Mutating a minibinder against TNF ligand superfamily member 13

The target is the THD domain of human tumor necrosis factor ligand superfamily member 13.

Target sequence: SVLHLVPINATSKDDSDVTEVMWQPALRRGRGLQAQGYGVRIQDAGVYLLYSQVLFQDVTFTMGQVVSREGQGRQETLFRCIRSMPSHPDRAYNSCYSAGVFHLHQGDILSVIIPRARAKLNLSPHGTFLGFVKL

Starting binder sequence: SKEMKKGVKKVVKVFKKSGGNKKKVIKAFKKFLKKFLKDPELSKKFLRDFKRTLKAANKLLAKGKKDEAVERIEEQVKVQAKFIQ

The two are predicted to dock like this:
């Protein structure tokens, strides 16, 4: 099964130190993966290829994202991507892409977390996306 | 962690008290990295990024924008701290 997601919005809750991305499906084949706003619920356990890209337009020189799994009463980082932003203010764009292969369990919820409140990202589906391919 | 939050505040305090003094602030940040980050390659990158932030913050201080300068330092170290945890 395949689920490719593109952003609807990126928000921070009040008092939050992070920015989360709200996703919508752009390509779906098969079943077993459910987009749930800021997260993706795993309905079918298995081995998945996961990939994430975020395009940043922000002032901090360290930026990036964490792909987080919440399941079995725990939250853990599956993988992360860290980038240094460009020095020139007119070109303060950089993208951070990472992928990995993981065993996911039924009921796991995966999300993309940027560790800066109200982080500025580009919401273009060509620059920011999240994807799952069951192997 | 509480210790990580104290570490972030200590770097910000050194920036404020020293008026952005390069040697003092970089020394404080290196101490922060040594305490919390055991990855030499990531430490190099984080130090490089922090030096860029310090340069930008000092330009803001020179323009009389102290609050903005402090915020720039704090936000940078907070982001880096989150990747360490």
């Amino acid at each position: 099964s395949v689920l490719h997601l593109v952003p609807i919005n990126a928000t921070s809750k009040d008092d939050s130190d992070v920015t989360e991305v709200m996703w919508q499906p752009a390509l779906r084949r098969g079943r077993g993966l459910q987009a749930q706003g800021y997260g993706v619920r795993i309905q079918d356990a298995g081995v998945y290829l996961l990939y994430s890209q975020v395009l940043f337009q922000d002032v901090t020189f360290t930026m990036g994202q964490v792909v987080s799994r919440e399941g079995q009463g725990r939250q853990e980082t599956l993988f992360r991507c860290i980038r240094s932003m460009p020095s020139h203010p007119d070109r303060a764009y950089n993208s951070c892409y990472s992928a990995g292969v993981f065993h996911l369990h039924q009921g796991d919820i995966l999300s993309v977390i940027i560790p800066r409140a109200r982080a500025k990202l580009n919401l273009s589906p060509h620059g920011t996306f999240l994807g799952f391919v069951k192997l | 962690s509480k210790e990580m939050k104290k570490g972030v505040k200590k770097v910000v305090k050194v920036f404020k008290k020293s008026g952005g003094n390069k040697k003092k602030v970089i020394k404080a940040f290196k101490k922060f990295l040594k305490k919390f980050l055991k990855d030499p390659e990531l430490s190099k990158k984080f130090l490089r990024d922090f030096k860029r932030t310090l340069k930008a913050a000092n330009k803001l201080l020179a323009k009389g924008k102290k609050d903005e300068a402090v915020e720039r330092i704090e936000e940078q170290v907070k982001v880096q701290a989150k990747f360490i945890q």

All structures and effects here are computed rather than measured, with each outcome drawn from a comparison of predicted interfaces.

Q: The starting binder is the first template. What happens with F to Q at position 46, T to Y at 53 and E to H at 75?

A: Computed binding goes down sharply. In the template, F46 rests against target T62 and I82, T53 grazes target F61, and E75 forms a salt bridge with target R116. The variant cannot be placed reliably, so lost hydrophobic packing and charge pairing are only plausible causes.

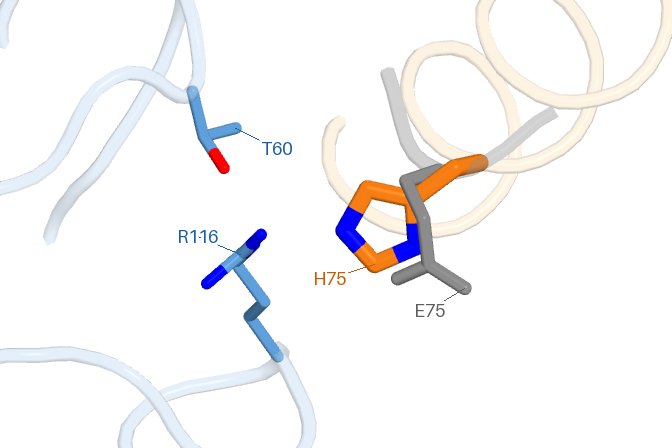
E to H at position 75 near target T60 and R116, with the old side chain gray, the new one orange and target residues blue. Here and below, any dashes link polar atoms that lie close in one sampled model; a bond that most other predictions lack is treated as absent in the text.

Q: What about L to I at position 42, R to M at 52 and K to I at 82?

A: These mutations are expected to hurt. Originally, binder L42 touches target I82, R52 lies against target F61 and hydrogen-bonds to the M85 backbone, and K82 pairs with target D17. The new arrangement is uncertain, but the nonpolar replacements at 52 and 82 cannot supply those polar links.

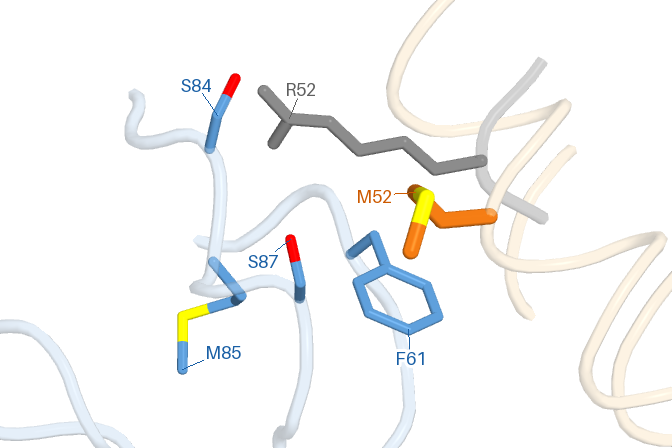
R to M at position 52, with target F61, S84, M85 and S87.

Q: How does the binder fare with D to Y at position 49, A to Y at 56 and Q to Y at 76?

A: The trial is predicted to destabilize the complex greatly. Binder D49 normally hydrogen-bonds to target T62 and S84, and Q76 to target F61 and T62, while A56 has no lasting contact. Bulky rings may disrupt this network, though no dependable structure shows it.

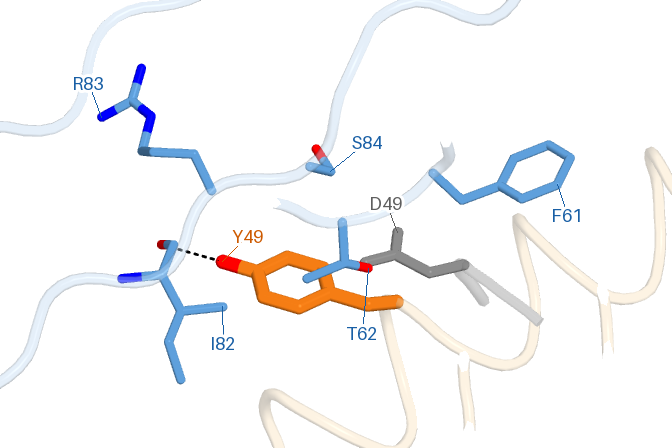
D to Y at position 49, with target F61, T62, I82, R83 and S84.

Q: What follows from F to N at position 46, D to T at 49 and R to L at 52?

A: Affinity is expected to fall steeply. The original residues, all on the binder's third helix, cover target F61, T62, I82, S84 and M85. The replacements probably weaken that whole face, but their contacts cannot be modelled confidently.

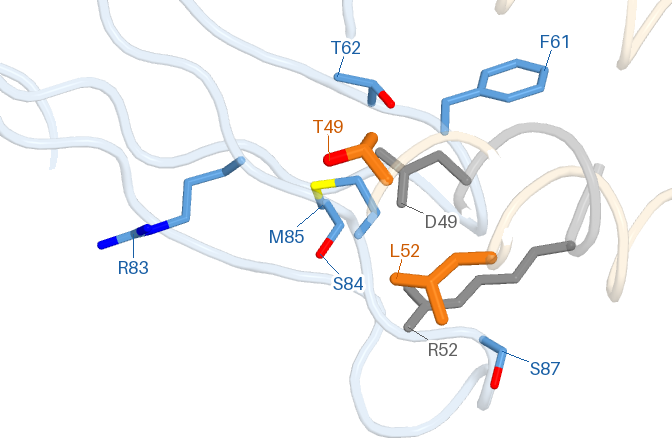
D to T at position 49 and R to L at 52, with target F61, T62, S84 and M85.

Q: What does K to Y at position 82 do alone?

A: Computed binding goes up, and this variant becomes the template. The tyrosine gives up the salt bridge to target D17, keeps contact with target P115 and reaches target V66. Binder F83 also loses touch with target T62. Covering the nonpolar valine and proline with a ring appears to be worth more than the charge pair.

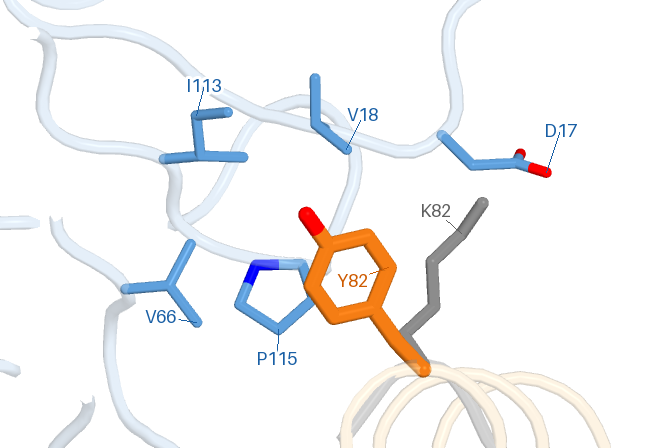
K to Y at position 82, with target D17, V18, V66, I113 and P115.

Q: What is the effect of K to E at position 17, K to M at 45 and E to T at 75?

A: The set is expected to enhance affinity, and all three mutations are carried forward. Where K45 only brushes the target, the flexible, nonpolar M45 settles against target I82, R83 and S84. Binder T75 packs against target R116 in place of a salt bridge, and position 17 stays off the interface. The methionine's packing may explain the gain, but this trial does not isolate it.

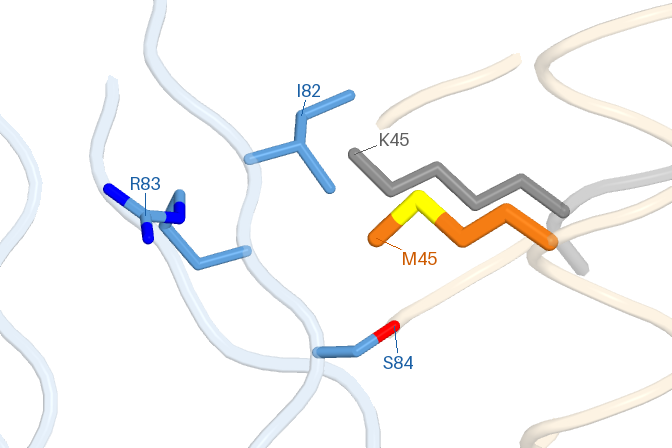
K to M at position 45, with target I82, R83 and S84.

Q: How does the template respond to E to K at position 17, T to E at 75 and Y to K at 82?

A: Computed binding drops a long way. The salt bridge to target R116 returns, but K82 touches target P115 without reaching V66. Binder M45 slips off target R83 and S84, and Q76 loses its bond to the target T62 backbone. M45, the only remaining change from the start, seems unable to sustain the gains alone.

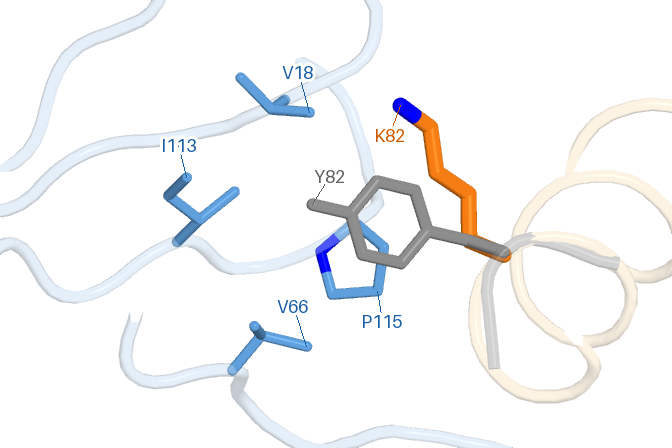
Y to K at position 82, with target V18, V66, I113 and P115.

Q: What comes of D to Q at position 49, R to F at 52 and F to T at 83?

A: This trial is expected to hurt badly. Binder F83 spreads over target M63 through V66, I82 and P115, a surface that threonine is probably too small and polar to cover. The hydrogen bonds of binder D49 and R52 are also at risk. With no trustworthy placement, the causes remain unresolved.

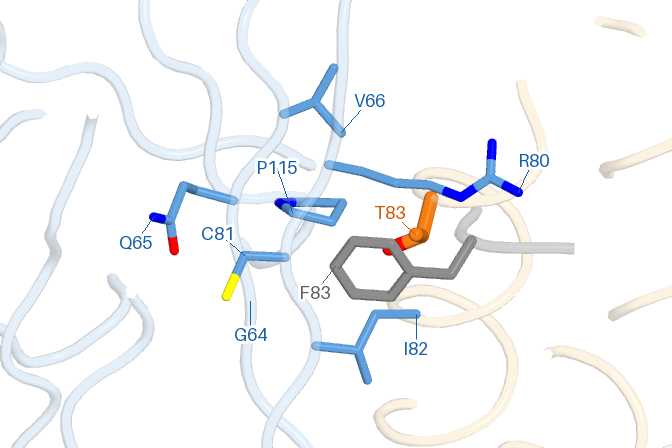
F to T at position 83, with target G64, Q65, V66, I82 and P115.

Q: And D to A at position 49, R to I at 72 and V to Q at 79?

A: Strong destabilization is predicted. Binder R72 only skims target V59, so the other mutations are likelier causes. Alanine cannot make the side-chain hydrogen bonds of D49, and glutamine puts a polar group where V79 fits against target T62, P115 and R116. The variant's own contacts are uncertain.

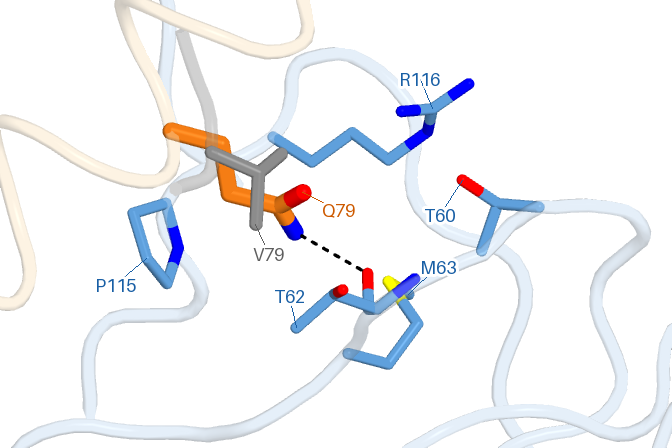
V to Q at position 79, with target T60, T62, M63, P115 and R116.

Q: What happens with Q to L at position 76, V to W at 79 and I to E at 84?

A: The mutations are expected to reduce affinity greatly, and no reliable bound structure emerges. Leucine cannot reproduce the hydrogen bonds from Q76 to target F61 and T62, and tryptophan may overfill the space of V79. Binder I84 has no consistent target contact to lose.

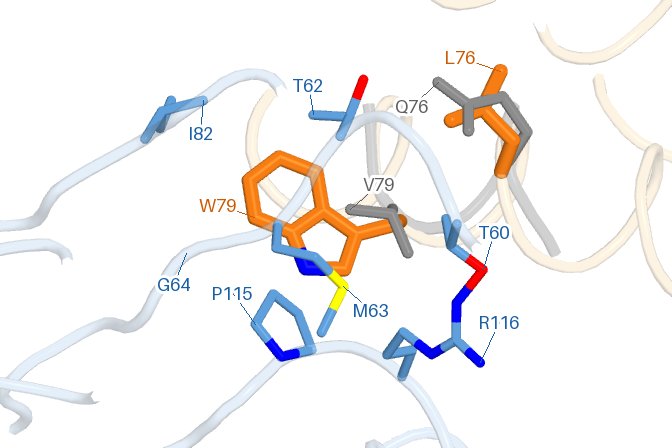
V to W at position 79 and Q to L at 76, with target T60, T62, M63, P115 and R116.

Q: How do D to N at position 49, V to I at 79 and F to L at 83 fare?

A: Computed binding goes down. Binder N49 still hydrogen-bonds to target T62 and S84, and I79 trades target T62 for T60 and M63. Binder L83 covers less than the phenylalanine, while Y82 gains target V18 and I113. These mixed changes do not clearly explain the decline.

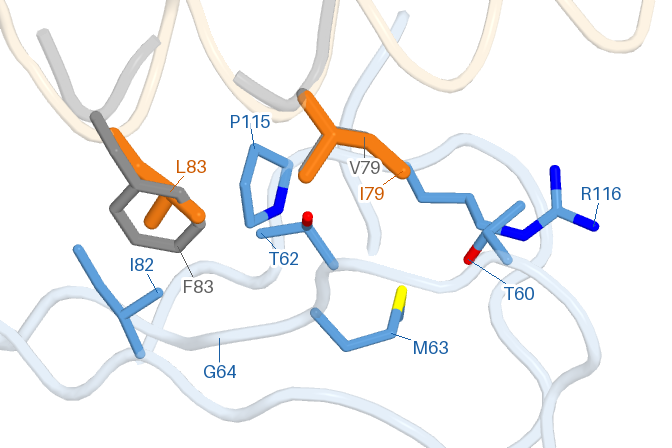
F to L at position 83 and V to I at 79, with target T60, M63, G64, I82, P115 and R116.

Q: What about K to Q at position 10, A to V at 56 and F to L at 83?

A: This combination is predicted to stabilize the complex and becomes the template. Binder V56 reaches target F61, which alanine does not, while position 10 has no steady contact. L83 keeps target G64, I82 and P115 but releases M63, Q65 and V66. Binder Y82 gains target I113, and contacts around target T62 rearrange. Added hydrophobic packing at 56 is a plausible contributor. Since L83 also appears in the previous trial, that loss may stem from N49 or I79.

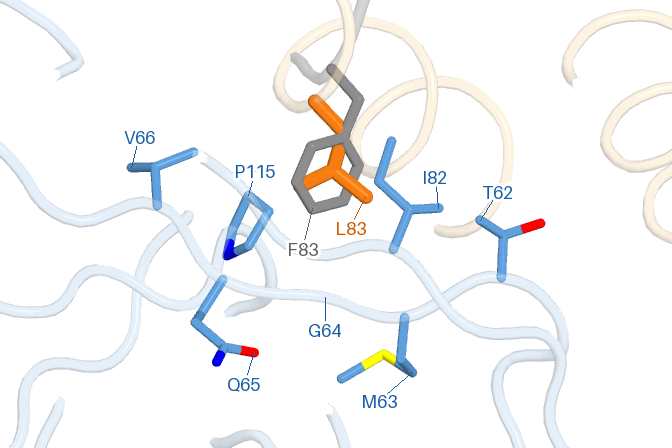
F to L at position 83, with target M63, G64, Q65, V66, I82 and P115.

Q: What does K to E at position 59 do?

A: Computed binding is essentially unchanged, and the template keeps K59. Neither side chain engages the target steadily, which probably explains why reversing the charge matters little despite some contact shifts elsewhere.

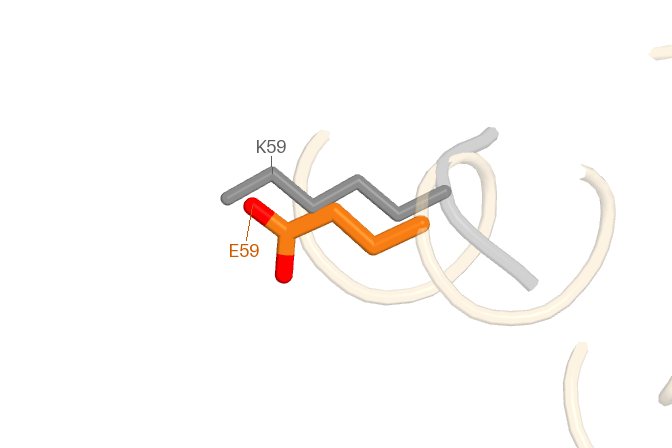
K to E at position 59, with no target residue close enough to draw.

Q: What results from R to H at position 52, K to Y at 78 and Y to V at 82?

A: A large loss of affinity is expected. Binder H52 still touches target F61 and S87 but lacks the arginine's hydrogen bonds to M85 and S87. Y78 merely leans on target D17, where K78 forms a salt bridge, and V82 retains target P115 without V66 or I113. Lost polar links and thinner packing may both contribute.

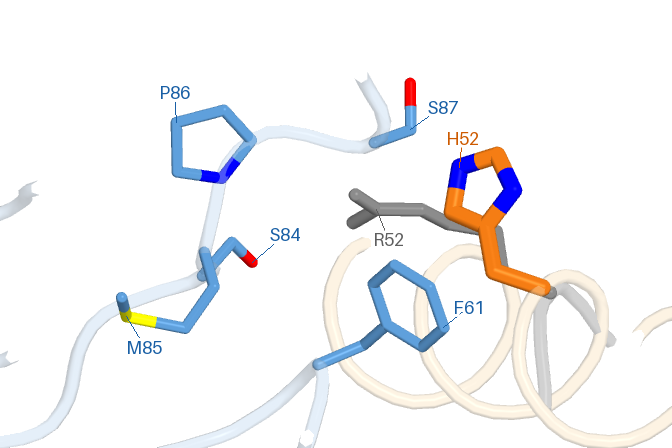
R to H at position 52, with target F61, S84, M85, P86 and S87.

Q: How does the binder fare with T to V at position 75, Y to K at 82 and L to F at 83?

A: The complex is predicted to be much less stable. Binder V75 still meets target R116, and F83 regains target M63 and V66, but K82 loses target V66 and I113. Removing the tyrosine is the likeliest cause, given its predicted benefit when introduced alone.

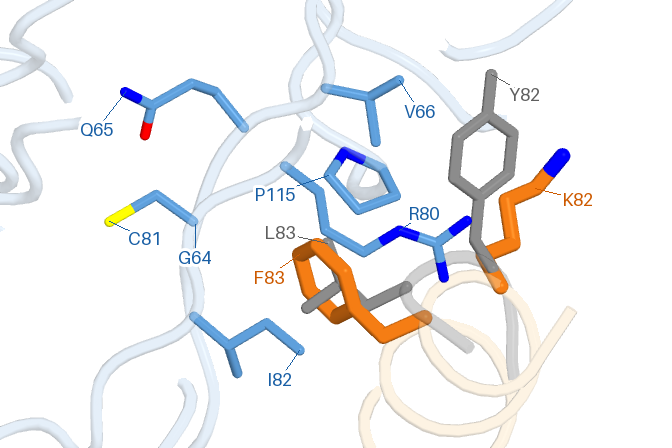
L to F at position 83 and Y to K at 82, with target G64, V66, R80, I82 and P115.

The best design comes from the twelfth trial, with computed binding far above that of the start. It carries the new residues Q10, E17, M45, V56, T75, Y82 and L83.

Final binder sequence: SKEMKKGVKQVVKVFKESGGNKKKVIKAFKKFLKKFLKDPELSKMFLRDFKRTLKVANKLLAKGKKDEAVERIETQVKVQAYLIQ

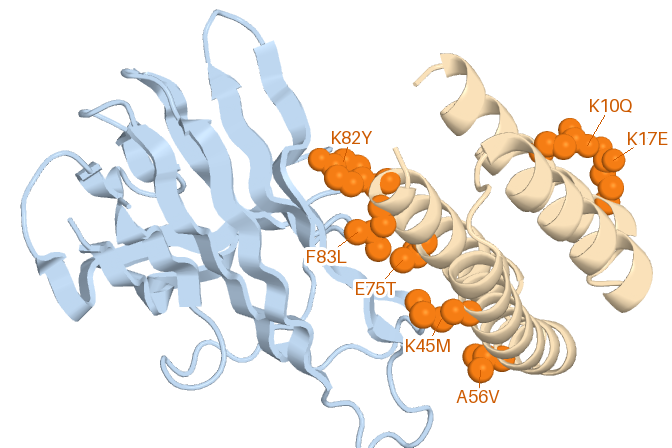
The whole final complex, with the target pale blue, the binder pale orange and side chains that differ from the start as orange spheres.

The predictions favor a binder whose third and fourth helices surround a hydrogen-bonded center with nonpolar packing. In the center, binder D49, Q76 and Q80 offer polar groups to target T62, while the long R52 reaches target M85 and S87. Around them, hydrophobic L42, M45, F46 and L83 cover target I82, V56 meets target F61, and the compact T75 and V79 sit against target R116. Binder K78 supplies a positive charge for target D17. The best-supported single choice is tyrosine at binder position 82, over target V66, I113 and P115.

The predictions disfavor lysine at binder position 82. Less certainly, because these mutations come in groups, they also disfavor a small side chain there, polar residues at 46 or 83, larger ones at 79, and replacing D49, R52 or Q76.